Nanobody variants against a thioredoxin domain-containing protein

Target, a thioredoxin domain-containing protein from Flavobacteriales: MKFFKVIIVASLFLFQLNAAQEKADIELNKALAEAKTQKKNVLLVFHASWCGWCKLMEKNMNLPETKPIFDKKFVTTYIDVQERGEKKKLENPGGQELMNTYKGENAGLPFWLILNPKGEVLADSFDSKGENLGSPATPEEVSSFLAKLEKSSKMNKEELQIIQKVFVKKDK

Starting nanobody (VHH), numbered sequentially along the chain: QLQLVESGGGLVQAGGSMRLSCAASRNFGPLVYGWHRQAPGKQRELVAKIFIDVTKYADSVKGRFTISRDNTKNTVYLQMNSLKVEDTAVYYCAAHRFSSGTTYWGQGTQVTVSS

The predicted pose of the binder on its target:
């Protein structure tokens, strides 16, 4: 009985630790501090486990040819929001309210911002018509994304061309 | 405990200007700072809020009031221009933490706009 009680408590403790996500304000503050130290900006991405476009954006930023480009210019951080059912525990506490504060409540996912090390907004994923670029895929969406990257990160023409090639979807 | 202390209230003539200050006792990381007001016989209402550099204003004050912050002083300001008699209220500073849902309030400062 005593041995069983110890095992049960340890299992519950591990389960609780594995279920906890870091608070959104702490994740943001950590990213801003890292960006300040490294003289980079922050790429803040709101995403969810069910979001296929979010997964595509993350993949496209983490290819061998793109990852060095994004890592050189950004501290990239993800805030998990809008999960469903049992997966609600994947959310960063306060994440949806942070997204709403950036006026992204109705934007859909992924929703992203580029912040300087002070946390000031340099760009977001809204285009000039107020539509969310999301994971940019059409030539027009990717062109808007490249303009935002160039303005916020001073990426050169070669870097932007690599990103364009990766993000533009060829199947229409 | 985060403490908020307002200052800068008082009496002002209609059409005049006034700046309120809210000093935070320490840096708690990124919080939503705001100004709320409560006029006699009315419910407390949001006037303006700021998160880092992102602002939002009540419709009744847009174009007249400006919220700002000085990170080096842990201080939030409300610049009030073109003041009207209906701006007369007790003004409260607030700070809201997303992750806990906790809101910290100041004691309030009286603003009185005379015609």
């Amino acid at each position: 009985m005593k041995f069983f009680k110890v095992i049960i408590v340890a299992s519950l403790f591990l389960f609780q630790l594995n279920a906890a996500q870091e608070k959104a304000d702490i994740e943001l503050n950590k990213a801003l501090a890292e960006a300040k130290t490294q003289k980079k900006n922050v790429l803040l991405v709101f995403h969810a486990s069910w979001c296929g476009w979010c997964k595509l954006m993350e993949k496209n930023m983490n290819l061998p040819e793109t990852k060095p480009i994004f890592d050189k210019k950004f501290v990239t951080t993800y805030i998990d929001v809008q999960e469903r059912g049992e997966k609600k525990k994947l959310e960063n506490p306060g994440g949806q309210e942070l997204m709403n504060t950036y006026k992204g409540e109705n934007a859909g996912l992924p929703f992203w911002l580029i912040l300087n090390p002070k946390g000031e907004v340099l760009a977001d994923s809204f285009d000039s018509k107020g539509e969310n670029l999301g994971s940019p895929a059409t030539p027009e969406e990717v062109s808007s994304f490249l303009a935002k990257l160039e303005k916020s990160s001073k990426m050169n023409k070669e870097e932007l061309q690599i990103i364009q090639k990766v993000f533009v979807k060829k199947d229409k | 405990q985060l403490q908020l202390v307002e200052s800068g209230g008082g009496l002002v003539q209609a059409g005049g200007s006034m700046r309120l200050s809210c000093a935070a006792s320490r840096n708690f990381g990124p919080l939503v700072y705001g100004w709320h007001r409560q006029a006699p016989g009315k419910q407390r209402e949001l006037v303006a809020k700021i998160f880092i550099d992102v602002t939002k204003y009540a419709d009744s004050v847009k174009g007249r009031f400006t919220i700002s912050r000085d990170n080096t002083k842990n201080t939030v300001y409300l610049q009030m221009n073109s003041l009207k008699v209906e701006d007369t209220a007790v003004y409260y500073c607030a700070a809201h933490r997303f992750s806990s849902g906790t809101t910290y309030w100041g004691q309030g400062t009286q603003v009185t706009v005379s015609s």

All structures and binding changes were computed predictions, not measurements.

1. The K56D variant was predicted to bind more strongly than the starting design, which was the initial reference. In the binder's CDR2, K56 had made no lasting contact with the target, whereas D56 lay against target K103. Replacing a positive charge with a negative one beside a lysine probably made the local electrostatics more favorable. K56D was carried forward.

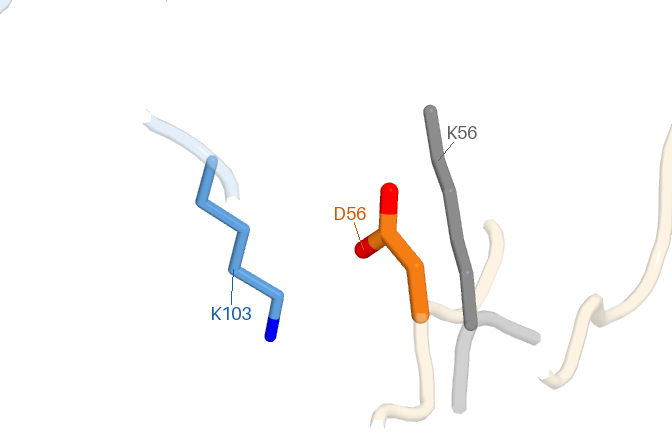
K56D beside target K103, with the old side chain in gray, the new one in orange and the target in blue. Each close-up shows one of several predicted models, with close polar atoms joined by dashes; the text goes by what most predictions agree on, which may be fewer bonds.

2. P30L vs the reference: predicted far better. In CDR1, P30 had rested only against target N29, while L30 spanned D25, L28 and N29 along a target helix. The longer, branched side chain plausibly covered more of the helix face, including the nonpolar L28. This variant became the reference.

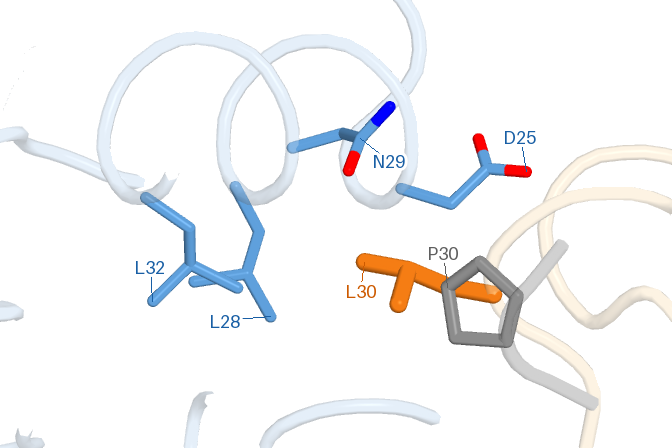
P30L with target D25, L28, N29 and L32.

3. Binding was evaluated for V32I with R97S, which together helped predicted binding. In CDR1, V32 had grazed target T101, and I32 grazed both E97 and T101. In CDR3, R97 gave up a salt bridge to target D25, and S97 found no regular partner. Nearby, binder S99 gained hydrogen bonds to the backbone of target D25 and P93. A better-seated CDR3 may have outweighed the lost salt bridge, but neither substitution could be credited alone. Both entered the reference.

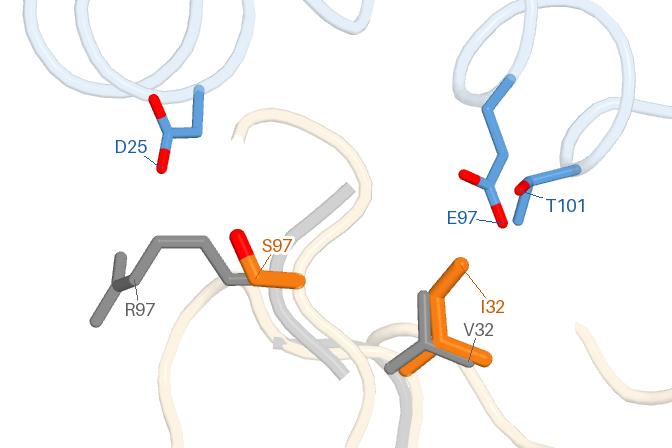
V32I and R97S with target D25, E97 and T101.

4. The modelled interaction of the L30H variant lost much strength against the reference. Where L30 had lain along target D25, L28 and N29, H30 only brushed N29, L32 and K118. Binder S99 also lost its hydrogen bonds to the target backbone. The flat, polar ring seemed to fit the helix face less well than leucine. L30 was kept.

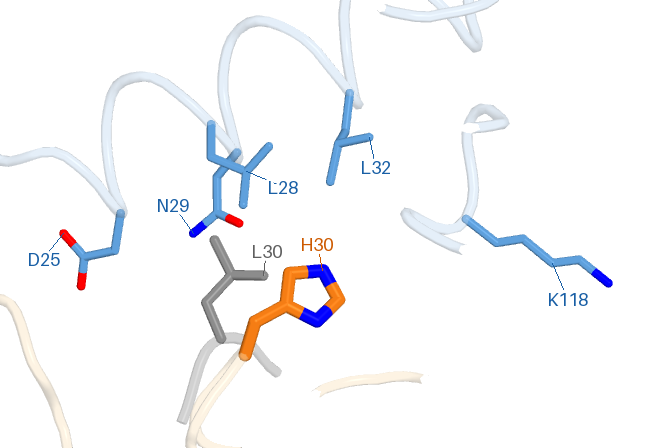
L30H with target D25, L28, N29, L32 and K118.

5. I52L with F98I vs the reference: predicted worse. In CDR2, L52 kept target G119 but lost E120. In CDR3, I98 retained target G94, E97 and L98 but fell short of A24 and D25, which the phenyl ring had reached. Binder L30 also lost target D25, and binder S99 lost its bonds to the target backbone. Thinner packing probably contributed, though the cost could not be divided between the substitutions. Neither was retained.

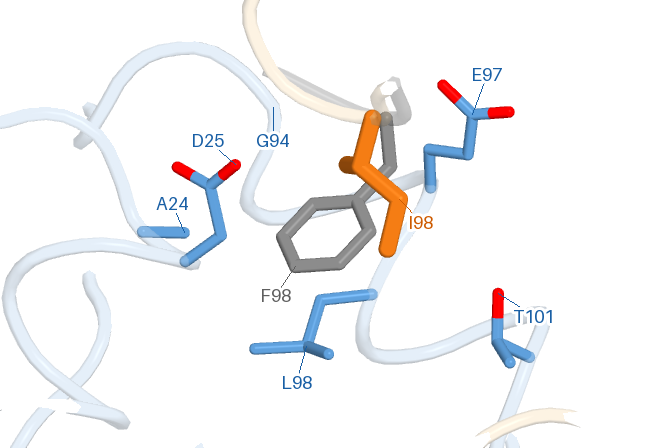
F98I with target A24, D25, G94, E97, L98 and T101.

6. I52M was evaluated and hurt computed binding. I52 had sat against G119 and E120 in a target loop, while M52 met only G119, as L52 had in trial 5. Isoleucine branches close to the backbone, and that shape may have suited the loop better than a flexible chain of similar size. The reference was unchanged.

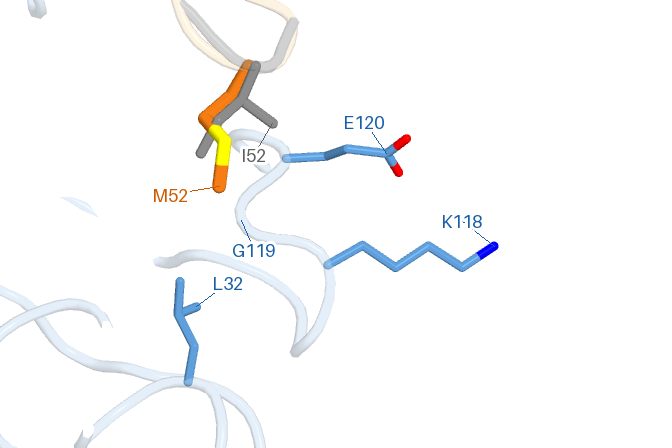
I52M with target L32, K118, G119 and E120.

7. The variant combining D53A and F98I made a far weaker predicted interaction than the reference. In CDR2, A53 still touched target E120 but could not reproduce the hydrogen bond from D53 to the backbone of target V121. I98 again missed target A24 and D25. Binder I52 lost target E120, and binder S99 lost its bonds to the target backbone. The drop exceeded that of trial 5, which shared F98I, suggesting a role for the bond to V121. The pair was discarded.

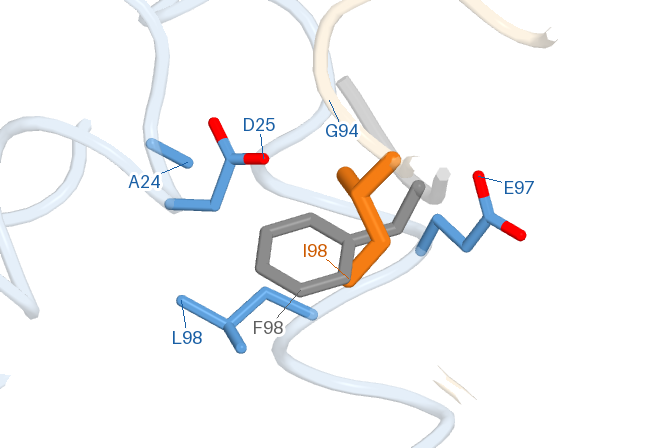
F98I with target A24, D25, G94, E97 and L98.

8. D53G vs the reference: predicted far worse. Without a side chain, G53 kept neither the contact with target E120 nor the hydrogen bond to V121, and binder F51 came away from target L28. This single substitution suggested that D53 anchored CDR2 on the target loop, although glycine's flexibility may have added to the loss. D53 stayed.

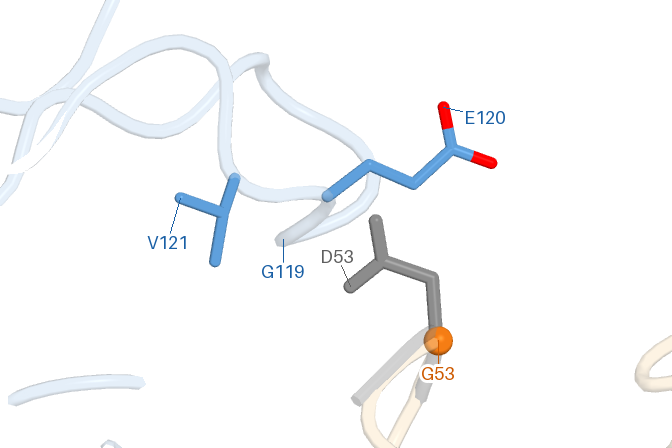
D53G with target G119, E120 and V121.

9. Binding was evaluated for D53N with H96Y, and the pair hurt it in the prediction. N53 preserved the aspartate's contacts with target E120 and the V121 backbone. In CDR3, H96 had hydrogen-bonded to target E97, which Y96 merely skimmed. Binder F51 lost target L28, and binder S99 lost its bonds to the target backbone. The bulkier tyrosine may have displaced CDR3, but an effect of the lost charge at position 53 could not be excluded. The reference stood.

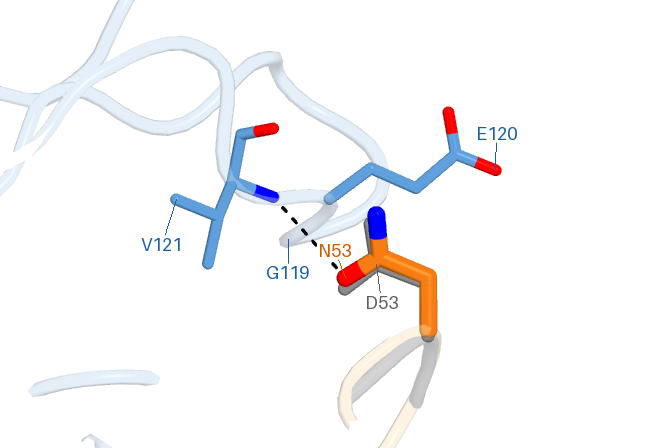
D53N with target G119, E120 and V121.

10. The predicted interaction of the F51S variant fell far below that of the reference. In CDR2, F51 had nestled among target L28, L98, T101 and Y102, a largely hydrophobic patch formed by helices. The variant could not be placed reliably on the target, so its contacts were unknown. A small, polar serine presumably left the patch unfilled. F51 was kept.

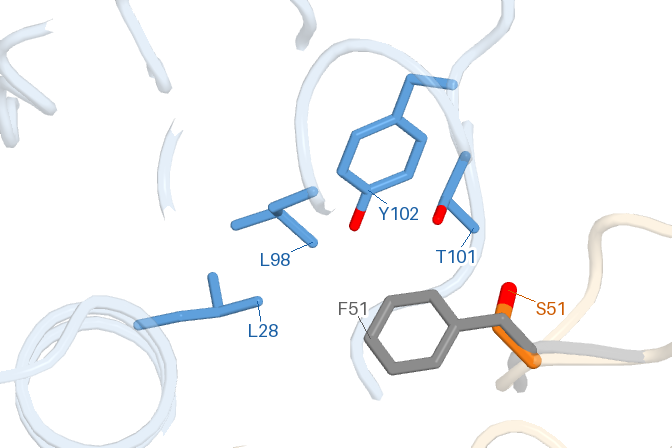
F51S laid onto the reference pose, with target L28, L98, T101 and Y102.

11. L30V with I52L vs the reference: predicted far worse. L30 had covered target D25, L28 and N29, and I52 had met G119 and E120, but the variant gave no dependable binding geometry for comparison. Valine may have been too short to span the helix face, though its effect was not separated from that of I52L. Neither was carried forward.

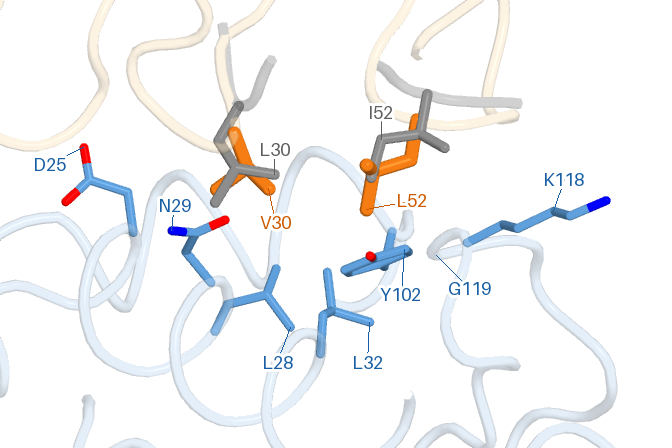
L30V and I52L with target D25, L28, N29, L32, Y102, K118 and G119.

12. I52L and D53E were evaluated together and greatly hurt modelled binding. L52 kept target G119 and traded E120 for L32. E53 lay against target G119 and E120 but lost the bond to V121, and its negative charge sat close to that of E120. The binder also lost the hydrogen bond from its T55 backbone to target K103, the F98 contact with target A24, and the S99 bond to the target D25 backbone. The longer acid may have exchanged a hydrogen bond for repulsion, with I52L possibly contributing. Both were dropped.

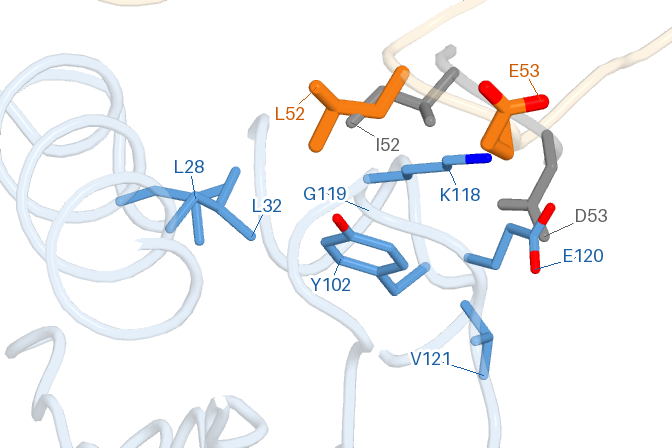
I52L and D53E with target L32, G119, E120, V121 and their neighbors.

13. The F98E variant was expected to bind far more weakly than the reference. F98 had lain among target A24, D25, G94, E97 and L98, whereas the variant's placement was too uncertain to assign contacts. Removing the ring and introducing a carboxylate near the acidic D25 and E97 probably cost packing and added repulsion. F98 remained.

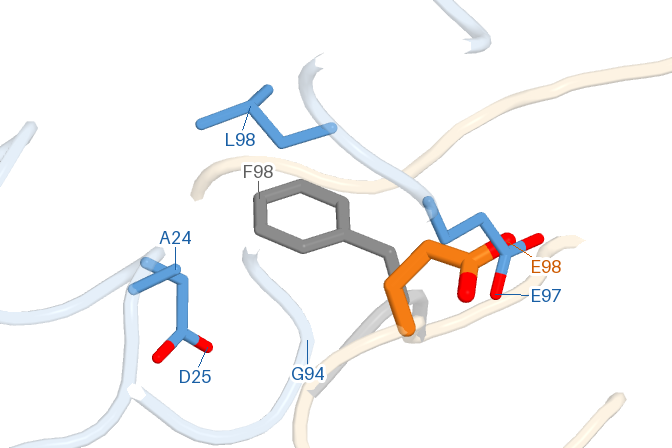
F98E laid onto the reference pose, with target A24, D25, G94, E97 and L98.

14. L30R with H96Y vs the reference: predicted far worse. R30 hydrogen-bonded to target N29 but gave up leucine's packing along the helix. Y96 leaned on target E97 without the histidine's hydrogen bond. Binder F51 lost target L28, and binder F98 lost target A24 and G94. The new polar contact apparently did not offset these losses, which could not be assigned to either substitution alone. The reference was retained.

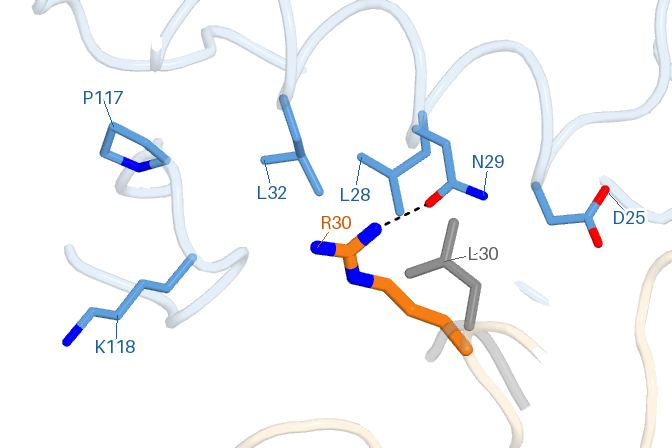
L30R with target D25, L28, N29, L32, P117 and K118.

15. Binding was computed for L30N, which weakened it. N30 formed a hydrogen bond to target N29 in place of leucine's packing across D25, L28 and N29, and binder S99 lost its bond to the target P93 backbone. Nonpolar coverage again seemed worth more than a hydrogen bond here, although the penalty was smaller than with histidine. L30 stayed.

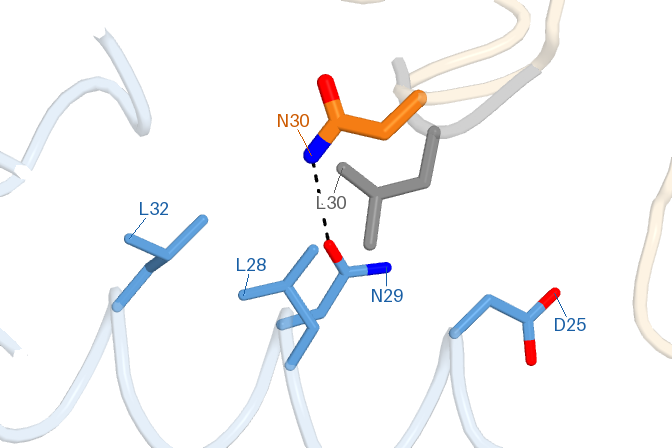
L30N with target D25, L28, N29 and L32.

16. The S99I variant lost a great deal of predicted strength against the reference. In CDR3, S99 had touched target K23 and D25 while hydrogen-bonding to the D25 side chain and the backbone of D25 and P93. I99 kept the packing but none of those bonds, and binder F98 lost target A24. The site appeared to need a small hydroxyl-bearing residue more than hydrophobic bulk. S99I was not kept.

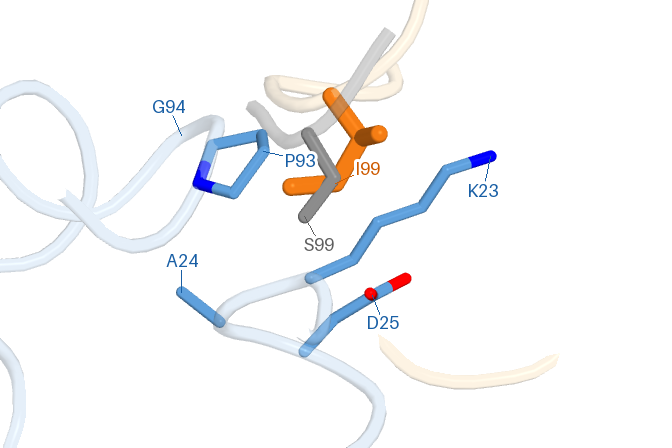
S99I with target K23, A24, D25, P93 and G94.

The best design overall came from trial 3 and carried P30L, V32I, K56D and R97S. It was predicted to bind far better than the start, with a confidently modelled interface.

Final sequence: QLQLVESGGGLVQAGGSMRLSCAASRNFGLLIYGWHRQAPGKQRELVAKIFIDVTDYADSVKGRFTISRDNTKNTVYLQMNSLKVEDTAVYYCAAHSFSSGTTYWGQGTQVTVSS

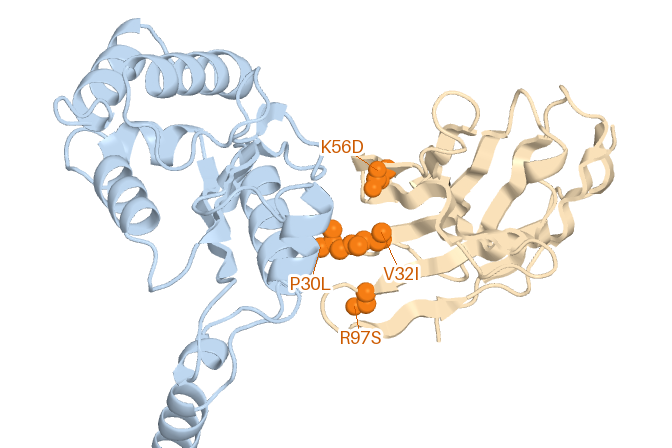
The final complex, with the target in pale blue, the binder in pale orange and the side chains changed by P30L, V32I, K56D and R97S as orange spheres.

Against this target, the predictions favored well-fitted hydrophobic side chains on the binder: leucine at 30 along target D25, L28 and N29, phenylalanine at 51 against L28, L98, T101 and Y102, isoleucine at 52 against G119 and E120, and phenylalanine at 98 reaching from A24 and D25 across to G94, E97 and L98.

Around these, they favored compact polar residues, with binder D53 bonding to the target V121 backbone, S99 to target D25 and P93, and H96 to target E97, although H96 was never changed alone. Aspartate was preferred to lysine at binder position 56, near target K103, though in the final model K103 was engaged by the binder's T55 backbone instead. Binder I32 and S97 were supported only as a pair.

The predictions disfavored proline or polar residues at binder position 30, serine at 51, methionine at 52, glycine at 53, an acid at 98 and hydrophobic bulk at 99. Paired substitutions also argued, less directly, against valine at 30, leucine at 52, alanine or glutamate at 53, tyrosine at 96 and isoleucine at 98.